Nanobody substitutions against the phosphocarrier protein HPr

This site posed a mixed chemical problem: a binder had to cover exposed hydrophobic side chains on a helix while finding partners for the charges, hydroxyls and backbone groups around them. The target was HPr from a Planctomycetaceae bacterium, and the binder was a nanobody. All structures and outcomes here were computed, and no binding measurement contributed.

Target sequence: MTAATQELPQGPGPLTARRRVVFTRASGLHLRPADQLVRRAAAFQADIWLEGPGGRASGKSLLDLMVLAAACGTMLEIEARGPDAEEAVAALAALIGTGFEASEEGGHYAR

Starting nanobody: EVQLVESGGGLVQAGGFLRLSCELRGSTLSSSTSAWFRQAPGKEREFVAGMNYTARYAEFVKGRFTISRDNAKSTVYLQMSSLKPEDTAIYFCARSLRYRRGTTLDAETYWGRGTQVTVSS

Folding the sequences together gives this model.
């Protein structure tokens, strides 16, 4: 597609990426881990979605993620579309798969 | 200016009923996702119930509460039954608006001021 090849920073890599990951956090996808997901997703230009038993949720919408209501053992599919889609799915899969280890005890301080 | 107005809280005996309402005012935007959260003294705000096309409930309240909406009134409800003293909290309505910024789909969450629910034994 000639229009798609004009001066775009991305090479022949995927414009859409998908990754399945098992949600491993024993306490579920509560407000804090959902906020972590949104903050991580916000770093990417790609549109990001997560699909689980509660339906499809925007990875950049706190309430969508909360309604998704993922429990430990739930299989989620991460889908991203955009110039950084592969990086986005990798980052979110890592966060979900590790059970949000980097900020287990706390949200951010009020700033 | 978007404003969420909760109502319907109050003092009720254990085993009782309340219906909370959350009206969206000051906006013609439609939100596909609405939710109720609660915060007891000394505790963190926690999810209670939410809906987009389907309703989801926190495990601790499933079966006793029902979320619903009336789109004509821009209002979301939480029907609470079989109330217990541990349900005592400030209940907050939240709604999500999604918007596109360039090629990126972003979202913003709006919160109401909350309504107090107190359940006495």
């Amino acid at each position: 597609m000639t229009a798609a090849t004009q001066e775009l920073p991305q090479g022949p890599g995927p414009l859409t990426a998908r990754r399945r990951v098992v949600f491993t956090r024993a306490s579920g996808l509560h407000l804090r881990p959902a906020d972590q997901l949104v903050r991580r997703a916000a770093a990417f230009q790609a549109d990001i979605w997560l699909e689980g038993p509660g339906g499809r949720a925007s990875g950049k919408s706190l309430l969508d993620l909360m309604v998704l209501a993922a429990a430990c053992g739930t299989m989620l599919e991460i889908e991203a579309r955009g110039p950084d889609a592969e990086e986005a799915v990798a980052a979110l899969a890592a966060l979900i798969g590790t059970g949000f280890e980097a900020s287990e005890e706390g949200g951010h301080y009020a700033r | 200016e978007v404003q969420l107005v909760e109502s319907g809280g109050g003092l009720v005996q254990a085993g009782g009923f309340l219906r909370l309402s959350c009206e969206l005012r000051g906006s013609t935007l439609s939100s596909s996702t609405s939710a109720w959260f609660r915060q007891a003294p000394g505790k963190e705000r926690e999810f209670v119930a939410g809906m987009n096309y389907t309703a989801r409930y926190a495990e601790f309240v499933k079966g006793r509460f029902t979320i619903s909406r009336d789109n004509a009134k821009s209002t979301v409800y939480l029907q609470m039954s079989s109330l217990k003293p541990e349900d005592t909290a400030i209940y907050f309505c939240a709604r999500s608006l999604r918007y596109r910024r360039g090629t990126t789909l972003d979202a913003e969450t709006y919160w109401g001021r909350g309504t107090q629910v107190t359940v006495s034994s």

Numbering runs sequentially along each chain, without an antibody scheme, and every substitution was in the binder. At the start, binder T33, F37, A94, S96 and T109 surrounded target L63, framework F37 and F47 covered target M66, and CDR3 reached across to target Q45 and D47. This design was the first running best.

1. S34L in CDR1 was combined with A94V, R98Y and R100F in CDR3. Binder S34 had no stable contact, A94 rested on target L63, and R98 and R100 grazed target S58 and D47, respectively. The predicted effect was strongly negative. No reliable binding pose emerged, so the four substitutions could not be told apart, and none was kept.

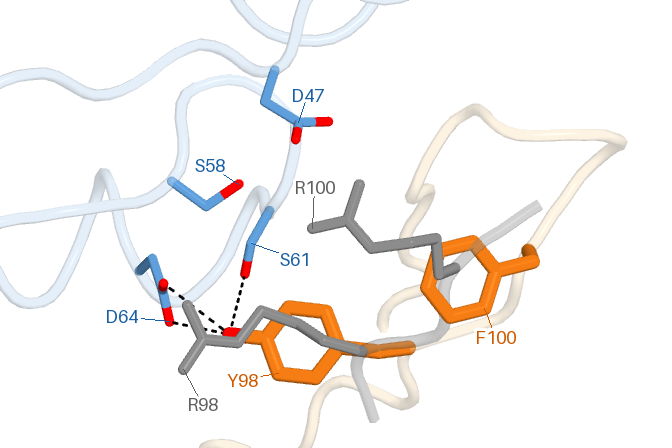
R98Y and R100F with target D47, S58, S61 and D64; close-ups show old side chains in gray, new ones in orange and target residues in blue. Throughout, dashed lines are the polar contacts of just the one model drawn; only those that persist from model to model count as bonds in the text.

2. This design carried M51Y in CDR2 and S96F in CDR3. Binder M51 brushed target V67, while S96 hydrogen-bonded to target S61 and lay against L63. It was far inferior by the score, with an uncertain pose. Phenylalanine may have been too bulky and nonpolar to replace the serine, although M51Y could also have contributed.

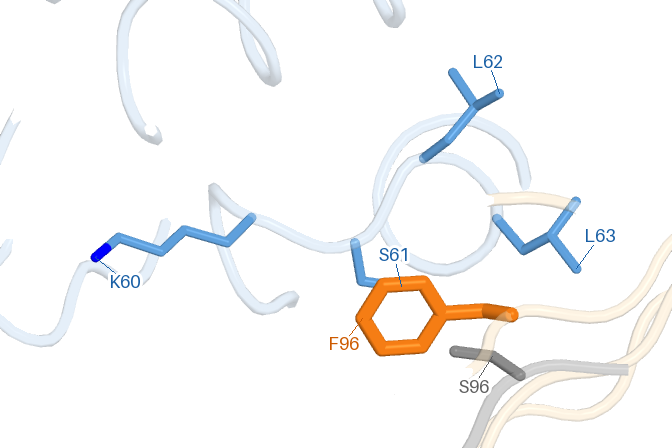
S96F beside target K60, S61, L62 and L63.

3. L105P and A107F altered CDR3, where the L105 backbone hydrogen-bonded to target D47 and A107 sat against target S61. The predicted effect was neutral, and the running best stayed. The pose shifted: F107 covered target S58 and S61, and binder F47 gained target A70. Binder P105 lost its bond, as expected without an amide hydrogen, and the binder's links to target R32 and Q45 also went. New packing perhaps offset these polar losses.

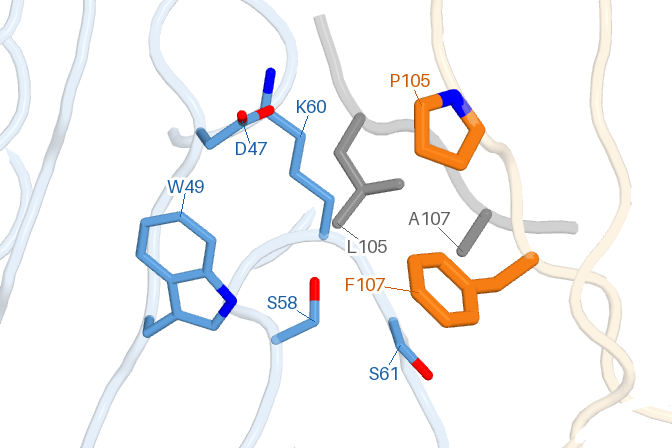
A107F and L105P with target D47, W49, S58, K60 and S61.

4. A35P in CDR1 was paired with R100F. The old residues had only fleeting contacts, A35 with target L63 and R100 with target D47. By the score, the design was far inferior. The model could not place it confidently; proline may have distorted the binder strand facing the target helix, but it was not tested alone.

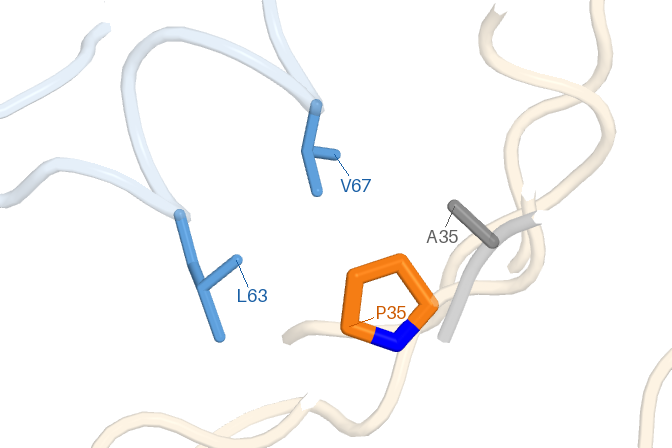
A35P near target L63 and V67.

5. A94I and L105E replaced the alanine against target L63 and the leucine whose backbone bonded to target D47. A large negative effect was predicted, and the pose was unresolved. Isoleucine could have crowded target L63, or glutamate could have been repelled by the target aspartate.

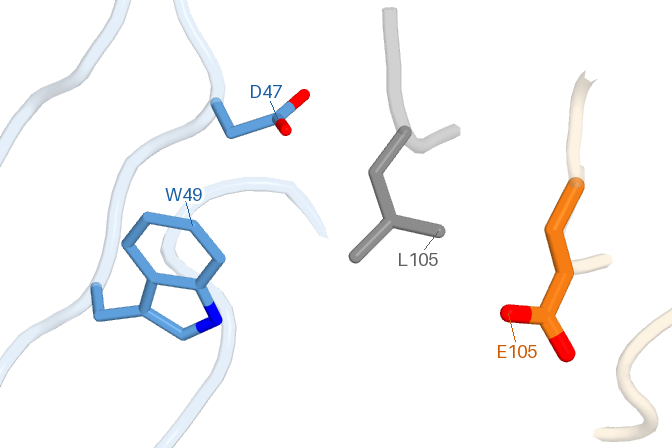
L105E with target D47 and W49, the variant laid onto the earlier design's pose.

6. R100I and T104I removed two polar CDR3 side chains. Binder R100 skimmed target D47, and T104 hydrogen-bonded to the backbone of target Q45. The result was inferior by the score. Binder I100 made no lasting contact, I104 only grazed target Q45 and D47, and the neighboring L105 bond disappeared. Losing the threonine hydroxyl plausibly loosened this stretch of loop.

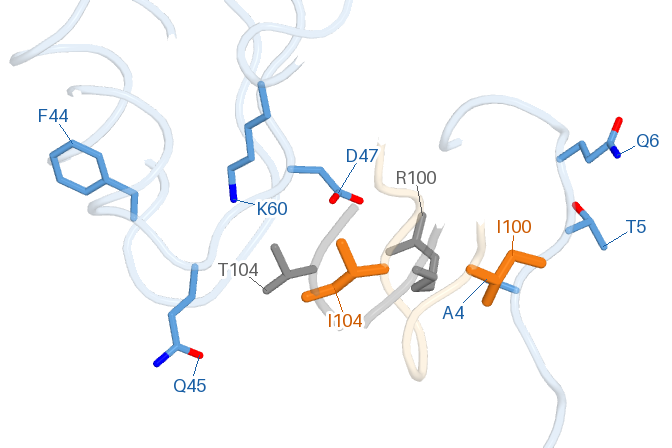
T104I and R100I with target residues including F44, Q45, D47 and K60.

7. L29S in CDR1 came with T54R in CDR2. Binder L29 had no regular target contact, and T54 lightly touched target G54. The predicted effect was positive, and this became the running best. Binder S29 still touched nothing steadily, while R54 brushed target G54 and V67. These slight contacts did not explain the gain.

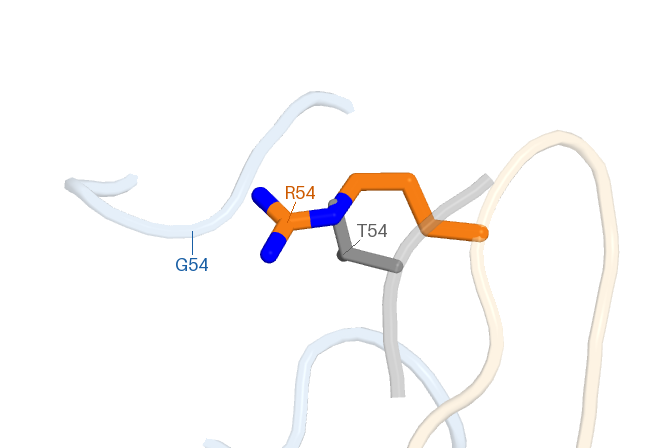
T54R beside target G54.

8. S34A was joined by R56K in CDR2. In the running best, binder S34 grazed target L63, while R56 lay on target V67 and hydrogen-bonded to the backbones of target G54 and V67. The score was essentially unchanged, so neither was retained. Binder A34 lost contact, and K56 packed against target V67 and A69 without the hydrogen bonds, suggesting that those bonds were dispensable.

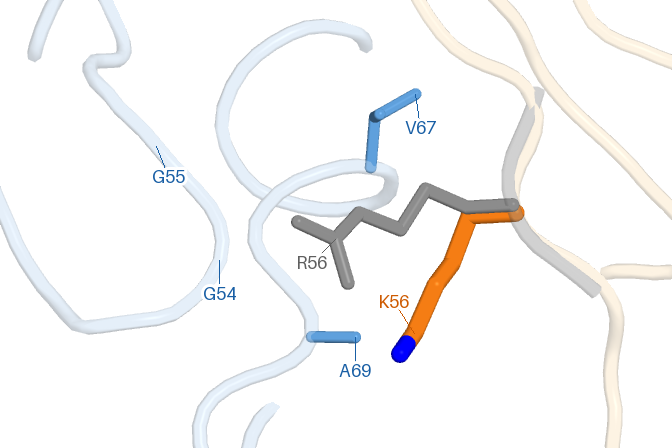
R56K with target G54, G55, V67 and A69.

9. R56Y and S96H put rings in place of the arginine on target G54 and V67 and the serine on target S61 and L63. This design proved inferior by the score. Binder Y56 packed against target V67 and A71, and H96 against target S61 and L63, but neither kept its hydrogen bonding. Binder F47 and W111 gained packing, while L105 and A107 lost their contacts. Histidine may have nudged CDR3 out of place.

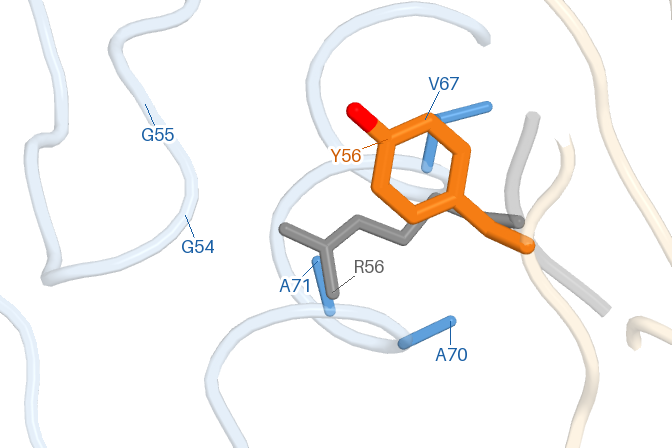
R56Y with target G54, G55, V67, A70 and A71.

10. Y53S shrank a CDR2 residue that brushed target G54, G55 and R56, and T109W enlarged a CDR3 residue resting on target L63. The predicted effect was sharply negative, with no dependable pose. Tryptophan may not have fitted beside the target helix, though the loss of the tyrosine ring was another candidate.

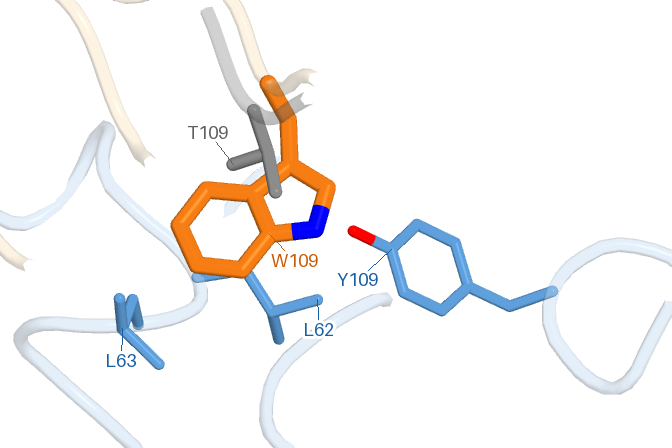
T109W near target L62, L63 and the target's own Y109.

11. Y53F and L105Y changed the tyrosine skimming target G54 to R56 and the leucine bonded to target D47. The design was level with the running best, which stayed. Binder F53 lost its faint contacts, Y105 kept the backbone bond, and T104 gained packing on target D47. A bond made through the main chain could apparently survive a different side chain.

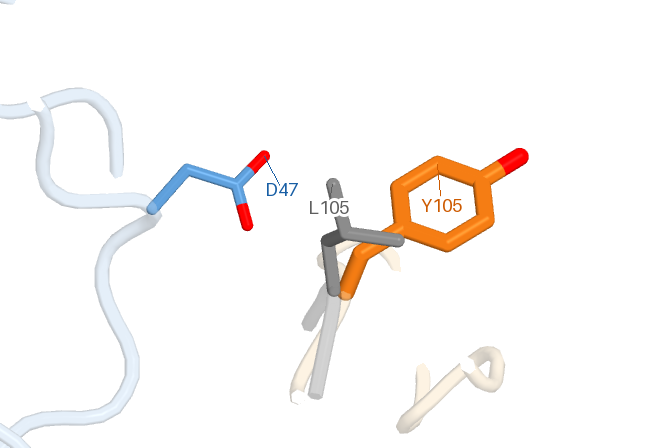
L105Y beside target D47.

12. S34E, A35P, L105F and D106G were made together. Binder S34 grazed target L63 and A35 packed against it, L105 bonded to target D47, and D106 brushed target K60. The score placed this design far below the running best. In a shifted pose, P35 met target L63 and V67, but the other three new residues had no stable contact. Binder T33 lost target L63 and D64, and F37 lost target L31, suggesting disruption at the center of the interface.

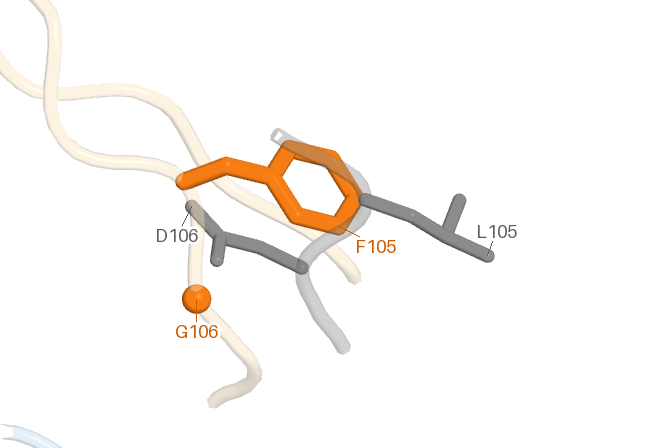
L105F and D106G, the old binder laid onto the new pose, with no target residue close enough to draw.

13. G50M in CDR2 and T103Y in CDR3 enlarged residues that just reached target V67 and D47, respectively. Their predicted effect was negative. Binder M50 packed against target M66 and V67, and Y103 against target P14. The added contacts did not account for the decline, although strain from filling a glycine position was possible.

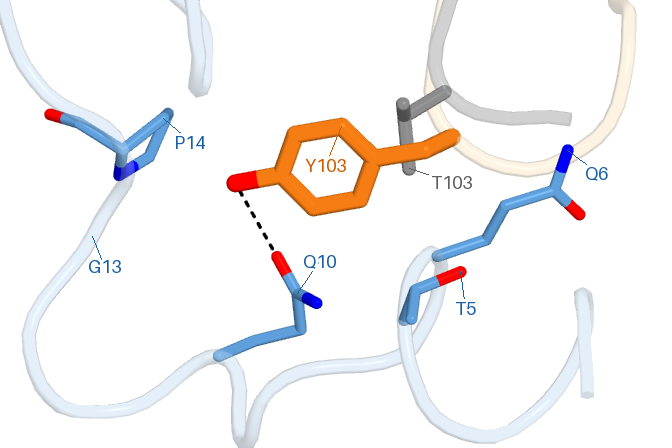
T103Y with target T5, Q6, Q10, G13 and P14.

14. R54A trimmed the arginine brushing target G54 and V67, and A107P replaced the alanine on target S61. The pair was markedly inferior by the score. Binder A54 grazed target V67 and P107 packed against target K60 and S61, while L105 lost its bond and F37 lost target L31. Proline may have bent CDR3 unfavorably, or the arginine may have mattered more than its contacts implied.

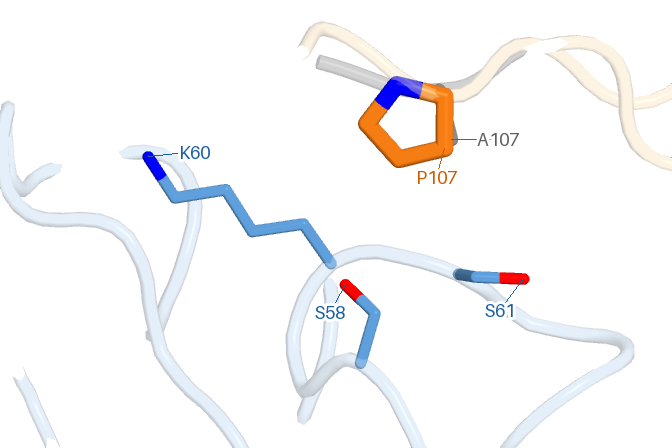
A107P with target S58, K60 and S61.

15. This design combined A35G, A94L, S96D and R98Y. Binder A35, A94 and S96 all lay against target L63, S96 also bonded to target S61, and R98 by now formed a salt bridge with target D64. It was superior by the score and became the running best. Binder D96 kept the serine's contacts and added hydrogen bonds to the backbones of target L62 and L63, probably because a carboxylate suits the free amide groups at the start of a helix. Binder Y98 packed against target S58 and S61 and, along with N52, hydrogen-bonded to target D64. Binder L94 touched target L63, but G35 hardly did, and F37 and T109 lost that contact.

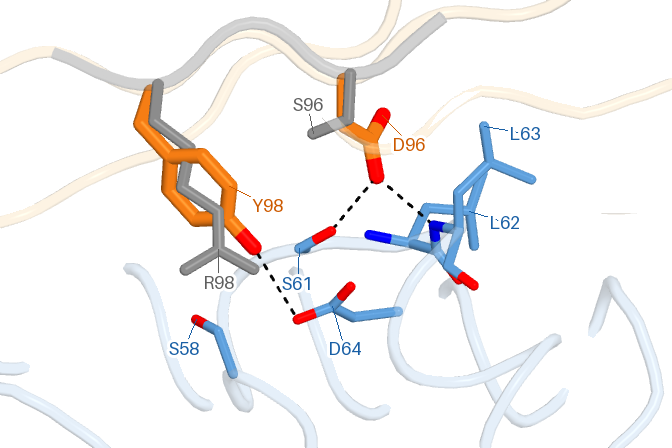
S96D and R98Y with target S58, S61, L62, L63 and D64.

16. R101I and D106N removed two CDR3 charges near target K60: the arginine was a like-charged neighbor, and the aspartate formed a salt bridge. No appreciable effect was predicted, and neither was kept. Binder I101 had no steady contact, and N106 only brushed the lysine. Relief of repulsion may have balanced the lost attraction.

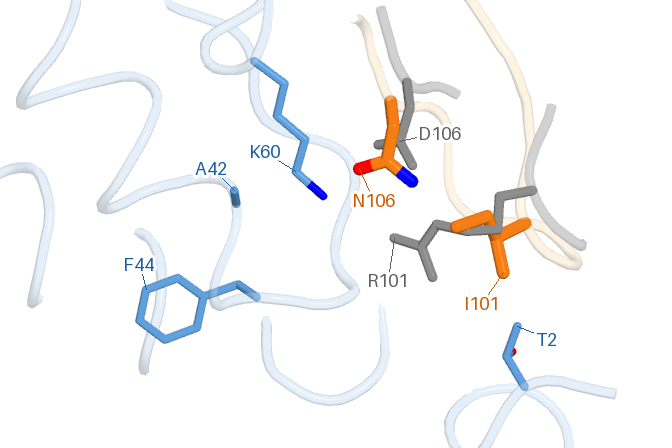
R101I and D106N with target T2, A42, F44 and K60.

17. D96F and T104S changed the aspartate bonded to target S61, L62 and L63 and the threonine that bonded to and packed against target Q45. The predicted effect was heavily negative, and no trustworthy pose remained. Serine retained a hydroxyl, whereas phenylalanine could make none of the aspartate's hydrogen bonds, so D96F was the likelier cause.

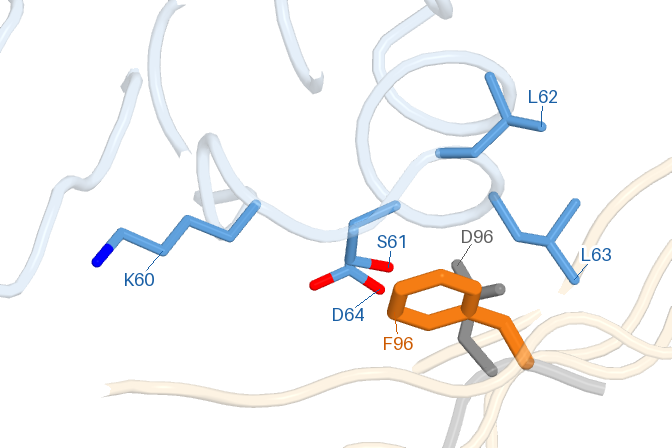
D96F with target K60, S61, L62, L63 and D64.

18. G35A and L94A restored two original alanines where glycine grazed target L63 and leucine pressed against it. By the score this design was superior, and it became the running best. Both alanines packed against target L63, and binder F37 regained it, suggesting that two methyl groups lined this hollow better. The comparison also indicated that the gain in design 15 came from S96D, R98Y or both.

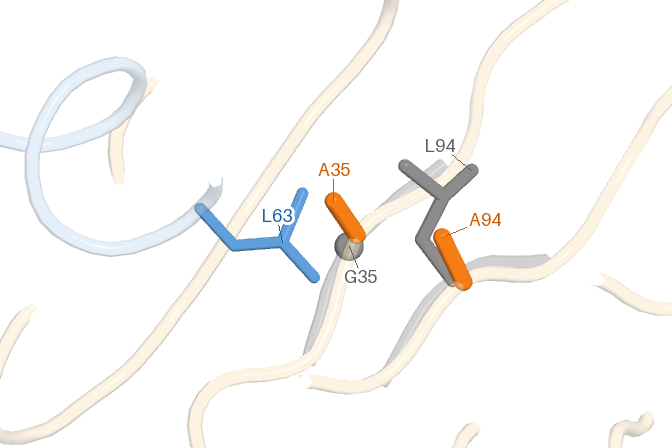
L94A and G35A around target L63.

19. S34D, A94L, D106E and T109S were introduced together. Binder S34 grazed target L63, A94 packed against it, D106 paired with target K60, and T109 rested on target L62. The design was far inferior by the score, and its pose was indeterminate. Leucine at 94 had been accommodated beside G35 and may have been too large beside A35, but three other changes clouded that reading.

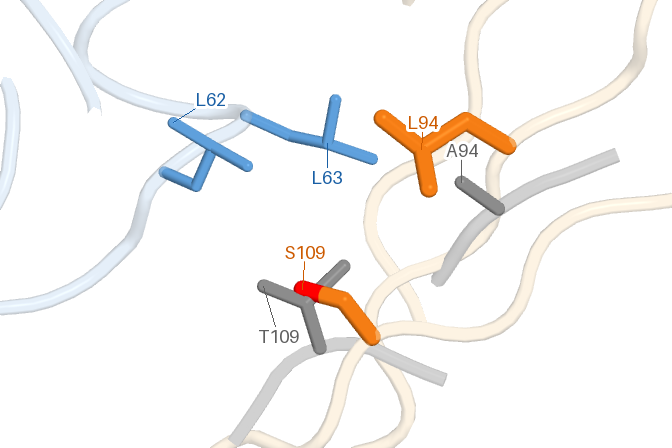
A94L and T109S with target L62 and L63.

The overall best was design 18, carrying L29S, T54R, S96D and R98Y. It was far superior to the start by the score, with a confidently modelled interface.

Final nanobody: EVQLVESGGGLVQAGGFLRLSCELRGSTSSSSTSAWFRQAPGKEREFVAGMNYRARYAEFVKGRFTISRDNAKSTVYLQMSSLKPEDTAIYFCARDLYYRRGTTLDAETYWGRGTQVTVSS

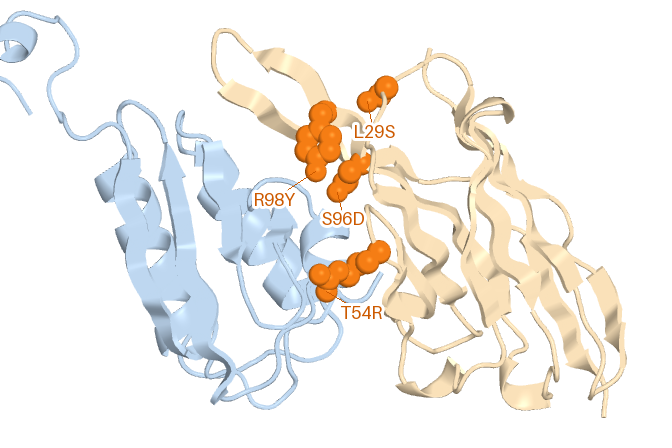
The final complex, with the target in pale blue, the binder in pale orange and side chains that differ from the start as orange spheres.

The predictions favored a close fit around target L63, with alanines at binder 35 and 94 and T33 alongside. Framework F37 and F47 covered target M66, and binder R54 and R56 lay on target V67, with lysine tolerated at 56. The preferred polar arrangement placed a small acid at binder 96, bonded to target S61 and the backbone of L62 and L63, and tyrosine at 98, which joined binder T33 and N52 in bonding to target D64. At the edge, binder T104 held target Q45, the L105 backbone held target D47, and D106 paired with target K60, though a design lacking the first two of these bonds and another lacking the third scored about the same as their parents.

The predictions disfavored designs with a ring at binder 96, proline at 35 or 107, valine or isoleucine at 94, or tryptophan at 109, although each was tested only alongside other substitutions. Overall they favored small side chains around the target's protruding leucine and hydrogen-bonding partners beside it, while extra bulk alone brought no gain.